Fitting a nanobody to the surface of BlaI

One arginine stood among the acidic side chains of a helix in our target, the transcriptional regulator BlaI from Actinomycetes, placing a positive charge in an otherwise largely negative stretch. We followed a nanobody against this surface through a series of replacements. Every structure and every statement about binding here came from computational prediction, with nothing measured.

The target sequence was: MKRLGDLEAEVMNVLWQCDRPQSVHDLRERMADRNPAYTTILTVVTHLHEKGWVERTKQSRAYLYSPVQSRAEATSQALREILDTSTDSAAVLMHFAKTVTDDELDALRGNLPDANR

The starting nanobody was: QVQLQESGGGLVQAGGSLRLSCAASGRSISTLTVGWFRQAPGKEREFVAAISWSDDSTKYVDSVKGRFTISRDNSKNTVYLEMNSLKPEDTAVYYCGATYMIRISSRLEATMRYWGQGTQVTVSS

Modelled complex:
């Protein structure tokens, strides 16, 4: 996942919990414990849209926002970028593999493509 | 570090065909979504076509649907843009870009991590 500011990440987390597109008003209601200003959330979703994190569609008089990618897809993208920018991705993967749970290992075994030689 | 090299541009008469190639080096394109973009003189760069790495799904700008086809050949580490029934308004510098994004969205250009240098396509009337 690319580096997001704290509020941008929080908005993305809220959007990933939703099953449908959200307006700025909807986001404010879901974040009511922070009570963010309308213009603050509008600025955040505008930046997220410019960065390619969300799509928007106009419905009536307001834009509705939704994530471009699922949380799993975005997280997978971030992991791939970390590996590609590492000078020794094999070492990184070996260290990470020592932390893999049995359930994670089973999921990997069932979904890995055949390795090329 | 991924490096992208476009080729296949040139001068062609209207109604003609060209095949652009975007060859990658440094790593496999099997985990990259590749897009083609074009920029005509005095205009902003626009999306043309893209192919997603996860399922090879494709998207095209409406003006090229039915005429252009994007495809991927992982064994050659190359993405192609077959351009048929070319029109003068297709004249532009064509760029390929690559991104780690899985989904092809309206903001795909903003997500590109790697860019080629561009290849000129000129369609004469």
């Amino acid at each position: 996942m690319k580096r997001l500011g704290d509020l941008e990440a929080e908005v993305m987390n809220v959007l990933w919990q939703c099953d449908r597109p959200q307006s700025v008003h909807d986001l404010r209601e879901r974040m009511a414990d922070r009570n963010p200003a309308y213009t603050t959330i509008l600025t955040v979703v505008t930046h997220l849209h410019e960065k390619g994190w969300v799509e928007r569609t106009k419905q009536s008089r307001a834009y509705l926002y939704s994530p471009v990618q699922s949380r799993a897809e975005a997280t997978s993208q971030a992991l791939r970028e970390i590996l590609d920018t590492s000078t020794d991705s094999a070492a990184v993967l070996m260290h990470f593999a020592k932390t893999v749970t049995d359930d994670e290992l089973d999921a990997l075994r069932g979904n890995l493509p055949d390795a090329n030689r | 570090q991924v490096q992208l090299q476009e080729s296949g541009g040139g001068l062609v008469q209207a109604g003609g065909s060209l095949r652009l190639s975007c060859a990658a080096s440094g790593r496999s394109i099997s985990t990259l979504t590749v897009g083609w973009f074009r920029q005509a003189p005095g205009k902003e760069r626009e999306f043309v076509a893209a192919i997603s790495w996860s399922d090879d799904s494709t998207k095209y700008v409406d003006s090229v649907k039915g005429r252009f086809t994007i495809s991927r050949d992982n064994s050659k580490n190359t993405v192609y843009l077959e351009m048929n029934s070319l029109k003068p308004e297709d004249t532009a510098v064509y760029y390929c870009g690559a991104t780690y994004m899985i989904r092809i969205s309206s903001r795909l250009e903003a997500t590109m991590r790697y860019w080629g240098q561009g290849t000129q396509v000129t369609v004469s009337s």

Residues were numbered sequentially along each chain, without an antibody numbering scheme. That arginine was the target's Arg80, on a helix with Glu73, Ser76, Gln77, Glu81 and Asp84. The nanobody's CDR3 loop reached from this helix across the target's Val68 and Gln69 to His49, Glu50 and Gly52, while its Arg27, in CDR1, paired with Asp84. Each trial was compared with the best design so far, the parent sequence.

The first trial, Ile102Gln in CDR3, sent computed binding sharply down. The isoleucine had rested against the target's Glu73, its backbone hydrogen bonded to Gln69. With glutamine, no reliable pose emerged, so we could only infer that a flexible polar side chain was a poor substitute for that packing.

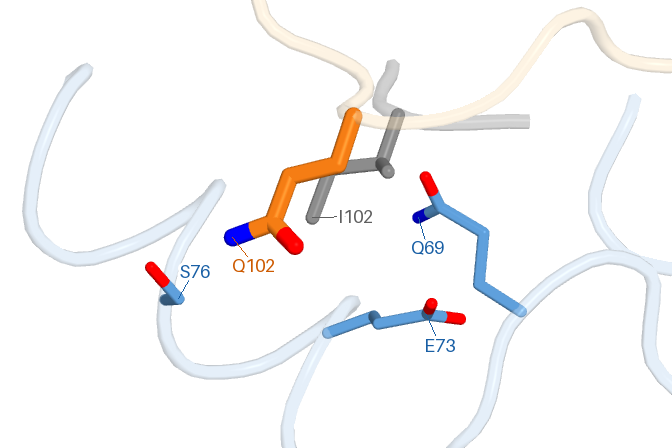
Ile102Gln laid onto the parent's pose near Gln69, Glu73 and Ser76, with the old side chain gray, the new one orange and target residues blue. Each close-up shows one of several predicted models, with close polar atoms joined by dashes; the text follows the consensus of the predictions, so the two can differ.

Next door, Arg103Gly also brought computed binding far down. The arginine had lain against the target's Val68, Gln69 and Glu73, with a backbone hydrogen bond to Gln69 and a salt bridge to Glu73. Glycine offered neither charge nor side-chain surface, which probably explained why the nanobody could no longer be placed with confidence.

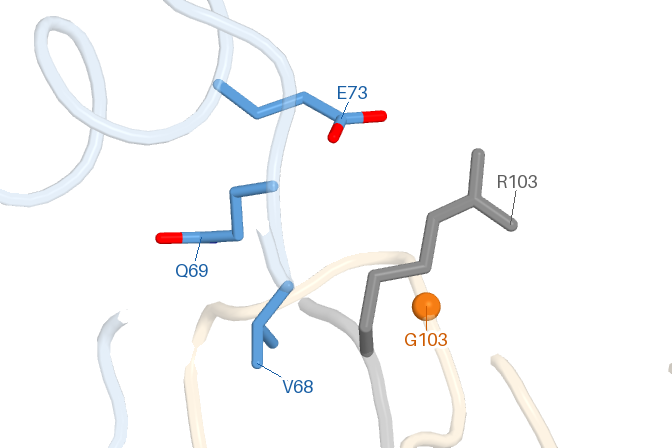
Arg103Gly beside the target's Val68, Gln69 and Glu73.

With Thr111Lys, further along CDR3, computed binding went down. The threonine had only grazed the target's Lys51 and Gly52, and the variant's position was uncertain. Repulsion between the two lysines was plausible, but such faint contacts did not settle the cause.

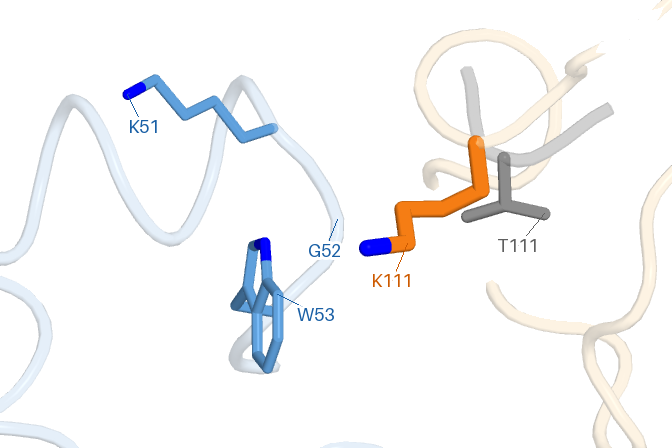
Thr111Lys near the target's Lys51, Gly52 and Trp53.

The next trial paired Ser105Val with Arg113Gly, both in CDR3, and computed binding went down. Ser105 had touched the target's Val68, and Arg113 had formed a salt bridge with Glu81. Valine brought a branched hydrocarbon and glycine removed the charge, but we had no dependable model and could not divide the blame.

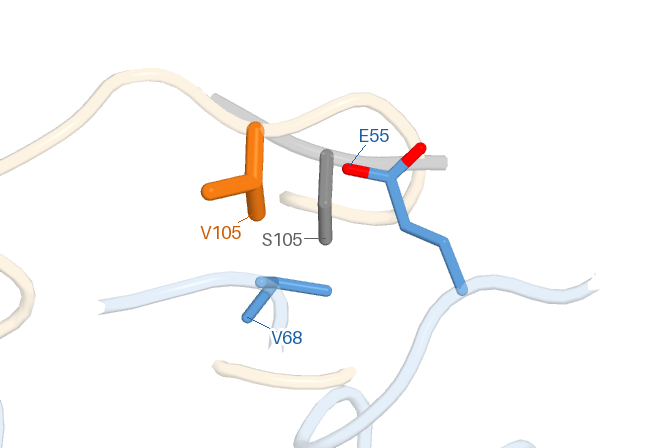
Ser105Val with the target's Glu55 and Val68.

Tyr100Asn and Ser105Lys together drove computed binding steeply down. The nanobody's Tyr100 had spread across the target's Gln77, Arg80, Glu81 and Asp84, hydrogen bonding to Asp84. Asparagine was probably too short to cover that stretch, and lysine put a charge near the hydrophobic Val68. Either could have accounted for the lack of a settled pose.

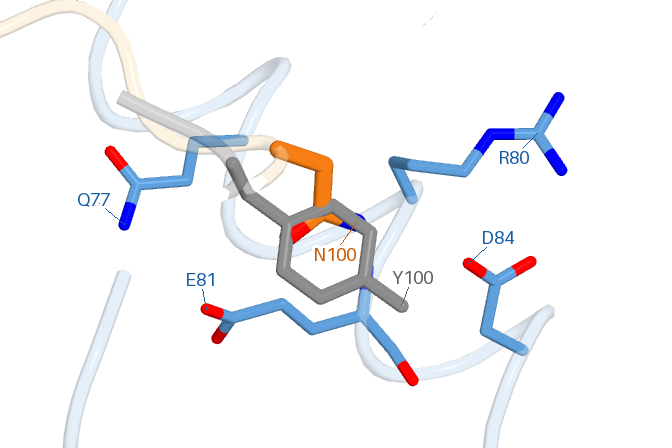
Tyr100Asn laid onto the parent's pose by Gln77, Arg80, Glu81 and Asp84.

Then came Ile102Tyr with Arg107His, and computed binding went up by a large margin. Tyr102 kept the backbone hydrogen bond to the target's Gln69 and the packing on Glu73, while also lying against Gln69 and Ser76 and hydrogen bonding to Ser76. A ring with a polar tip seemed well suited to reaching along this helix. His107 kept arginine's hydrogen bond to the backbone of the target's His49, lost the one to Glu50, and packed against His49 and Glu50 where arginine had met His49 and Gly52.

Their neighbors adjusted too. The nanobody's Ser106 gained a hydrogen bond to His49, while Arg103 gave up its backbone bond to Gln69 but held its salt bridge. Neither replacement could take sole credit, and both entered the parent sequence.

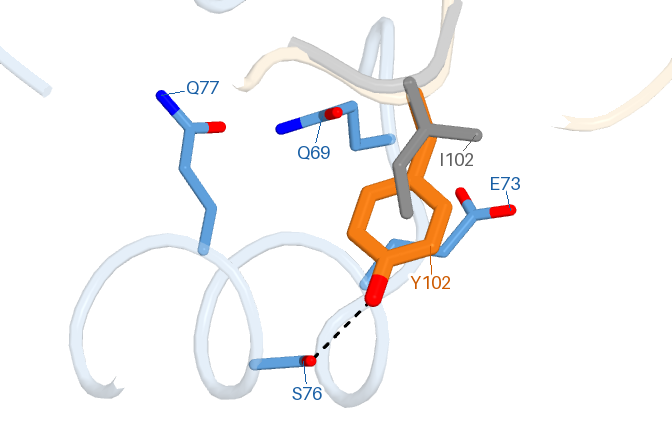
Ile102Tyr with the target's Gln69, Glu73, Ser76 and Gln77.

Tyr100Arg, made on its own, took computed binding far down. It exchanged the ring lying along the target's helix for a flexible, charged side chain, and no convincing complex resulted. Arginine could in principle pair with Glu81 or Asp84, but in this parent sequence the lost ring or the closeness of Arg80 may have mattered more.

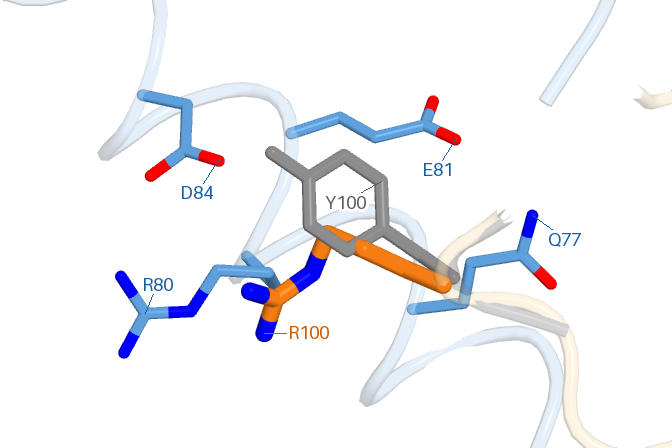
Tyr100Arg laid onto the parent's pose by Gln77, Arg80, Glu81 and Asp84.

A trial combining Tyr100Phe, Arg103Lys and Ser106Gly saw computed binding go a long way down. Phenylalanine lacked the hydroxyl for bonding to the target's Asp84, and lysine changed the reach and shape of the charge facing Glu73. Glycine removed a hydroxyl from a position that had bonded to His49 and Glu55. These modest changes all affected polar contacts, but with the pose unresolved we could not tell which mattered.

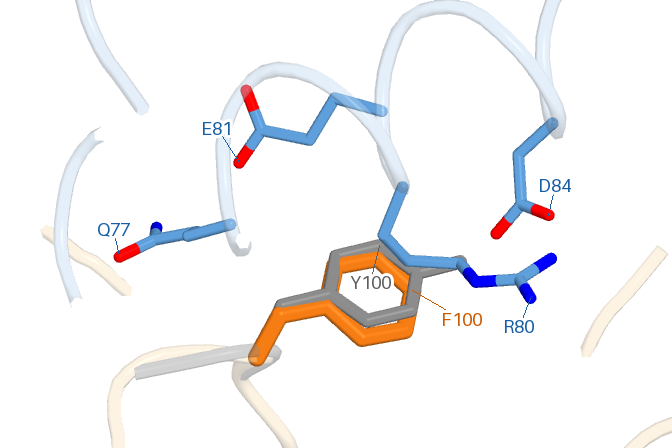
Tyr100Phe laid onto the parent's pose near Gln77, Arg80, Glu81 and Asp84.

Under Tyr102Thr, computed binding went markedly down. Threonine preserved the backbone bond to the target's Gln69 and made hydrogen bonds of its own to Gln69 and Glu73. However, the ring's packing and the bond to Ser76 were gone. We inferred that nearby hydrogen bonds could not make up for tyrosine's surface and reach.

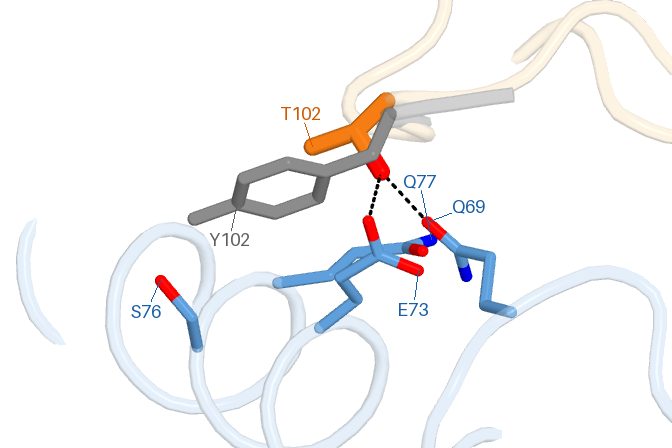
Tyr102Thr among the target's Gln69, Glu73, Ser76 and Gln77.

Ser105Pro moved computed binding up. Proline sat against the target's Gly52 and Val68, as serine had in the parent sequence, and the nanobody's Ser106 lost its hydrogen bond to His49. The contacts therefore did not explain the gain. Proline restricts the backbone, so it may have steadied the loop in a suitable shape. It was carried forward.

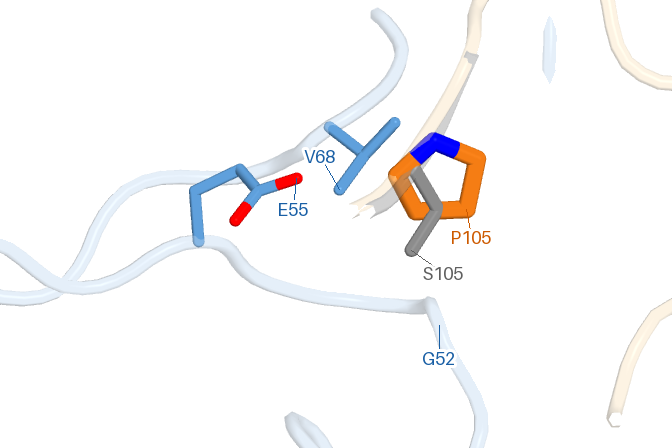
Ser105Pro beside the target's Gly52, Glu55 and Val68.

When Ile29Leu in CDR1 was joined with Tyr100Arg, computed binding went heavily down. The nanobody's Ile29 had made no lasting contact with the target, whereas Tyr100 had covered the helix from Gln77 to Asp84. The variant found no trustworthy pose, echoing Tyr100Arg alone, although an indirect effect of leucine remained possible.

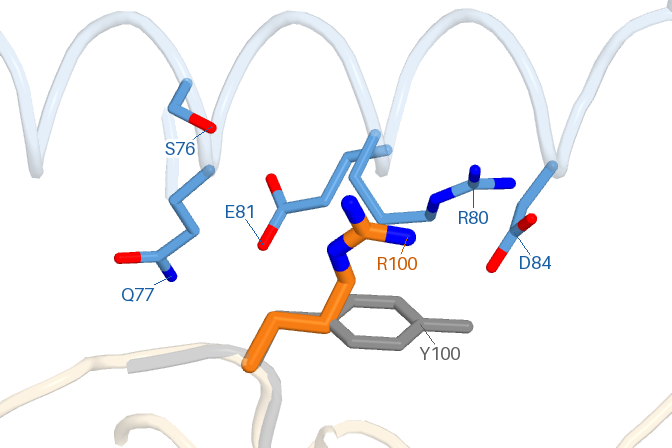
Tyr100Arg laid onto the parent's pose along Ser76, Gln77, Arg80, Glu81 and Asp84.

Tyr102Pro, Pro105Asn and Arg113Ser arrived together, and computed binding went far down. Proline at 102 removed the ring that reached the target's Ser76, along with the backbone amide hydrogen at a position bonded to Gln69. Asparagine undid the constraint at 105, and serine shortened a side chain that by then simply leaned on Glu81. The prediction gave no clear placement to separate these effects.

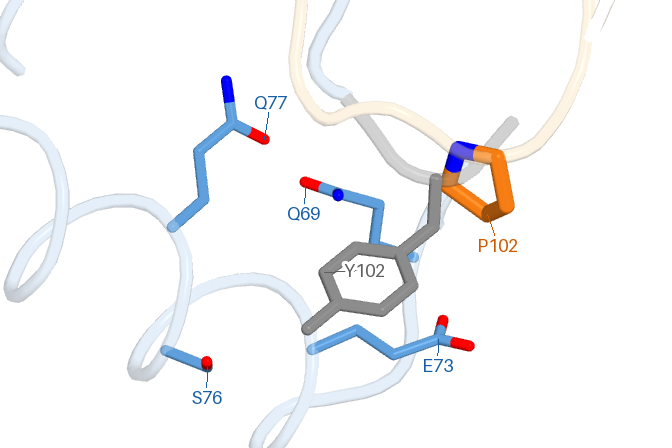
Tyr102Pro near the target's Gln69, Glu73, Ser76 and Gln77.

For Thr99Asn, Tyr100Arg and Arg113Gly in combination, computed binding went up. Arg100 packed against the target's Arg80 and Glu81 and formed a salt bridge with Asp84, despite the like charge of Arg80 nearby. Thr99 had brushed Gln77 and Arg113 had touched Glu81, but neither Asn99 nor Gly113 held a steady contact. The nanobody's Arg27 gained a hydrogen bond to the backbone of Asp84.

Why did an arginine at 100 fare better here than before? Removing Arg113 may have relieved a crowding of positive charge near Glu81, or Asn99 may have altered the loop. No variant isolated either idea, and all three replacements passed into the parent sequence as a set.

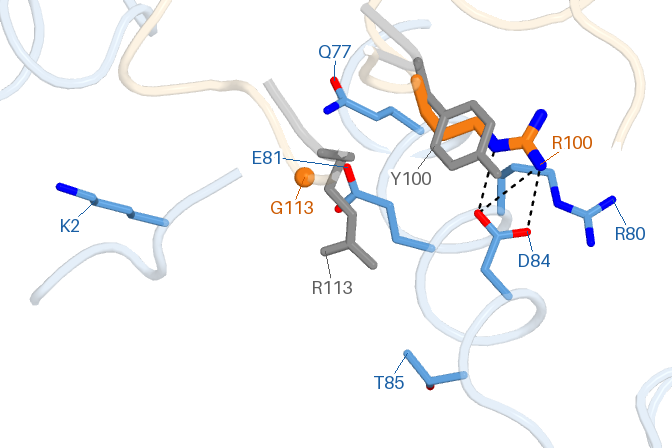
Tyr100Arg and Arg113Gly with the target's Gln77, Arg80, Glu81 and Asp84.

Ser30Lys, Tyr102Leu and Arg103Leu pulled computed binding sharply down. Ser30, in CDR1, had no regular partner on the target. The leucines, though hydrophobic, could supply neither the hydrogen bond to the target's Ser76 nor the salt bridge to Glu73. Those losses were likely contributors, but no firm pose was available to check.

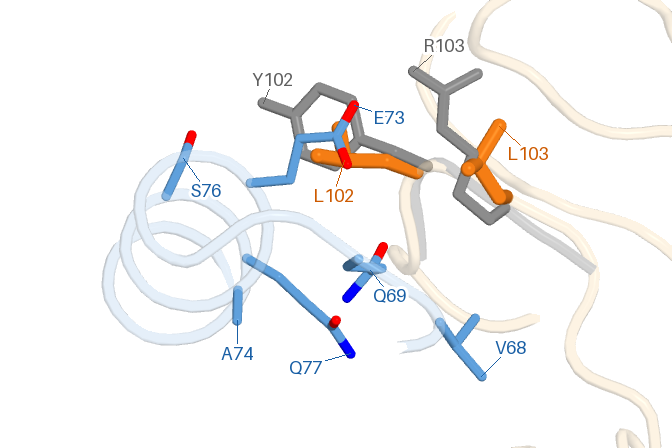
Tyr102Leu and Arg103Leu laid onto the parent's pose near Val68, Gln69, Glu73 and Ser76.

With Ser30Asp, Arg100Leu and Tyr102Phe, computed binding went down. Asp30, like serine, made no sustained contact. Leu100 packed against the target's Gln77, Arg80 and Glu81 but lost the salt bridge to Asp84, and Phe102 retained ring packing and the backbone bond to Gln69 but lost the hydrogen bond to Ser76. The nanobody's Arg27 and Tyr114 also lost hydrogen bonds to Asp84. Packing survived while polar links disappeared, suggesting that those links mattered collectively.

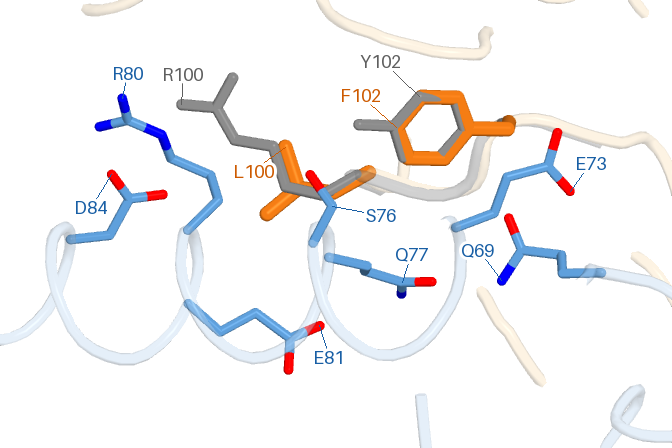
Tyr102Phe and Arg100Leu along the target's Gln69, Glu73, Ser76, Arg80, Glu81 and Asp84.

The best design overall therefore carried Thr99Asn, Tyr100Arg, Ile102Tyr, Ser105Pro, Arg107His and Arg113Gly. Its interface was confidently modelled, and its computed binding stood far above that of the start.

Its sequence was: QVQLQESGGGLVQAGGSLRLSCAASGRSISTLTVGWFRQAPGKEREFVAAISWSDDSTKYVDSVKGRFTISRDNSKNTVYLEMNSLKPEDTAVYYCGANRMYRIPSHLEATMGYWGQGTQVTVSS

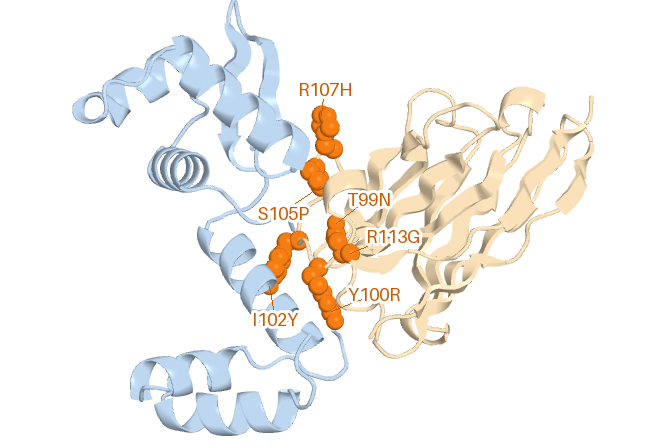
The final complex, with the target pale blue, the nanobody pale orange and side chains that differ from the start as orange spheres.

So what did this target want? The predictions favored a CDR3 whose side chains both packed and made polar links. At the center, they favored tyrosine at nanobody position 102, reaching the target's Ser76 with its backbone bonded to Gln69, and arginine at 103, paired with Glu73. Position 100 did best with a long side chain able to engage Asp84, either tyrosine or, in the company of Asn99 and Gly113, arginine. The nanobody's Arg27 and Tyr114 also held Asp84, and Met101 lay against the target's Met1, Gln69 and Gln77. At the other end, the favored loop had proline at 105 against Gly52 and Val68, serine at 106 bonded to Glu55, and histidine at 107 against His49 and Glu50.

The predictions disfavored glutamine or threonine at 102, glycine at 103, lysine at 111, and combinations that stripped away the polar groups facing the helix. Beside the target's Arg80, they favored an added positive charge only when other changes came with it.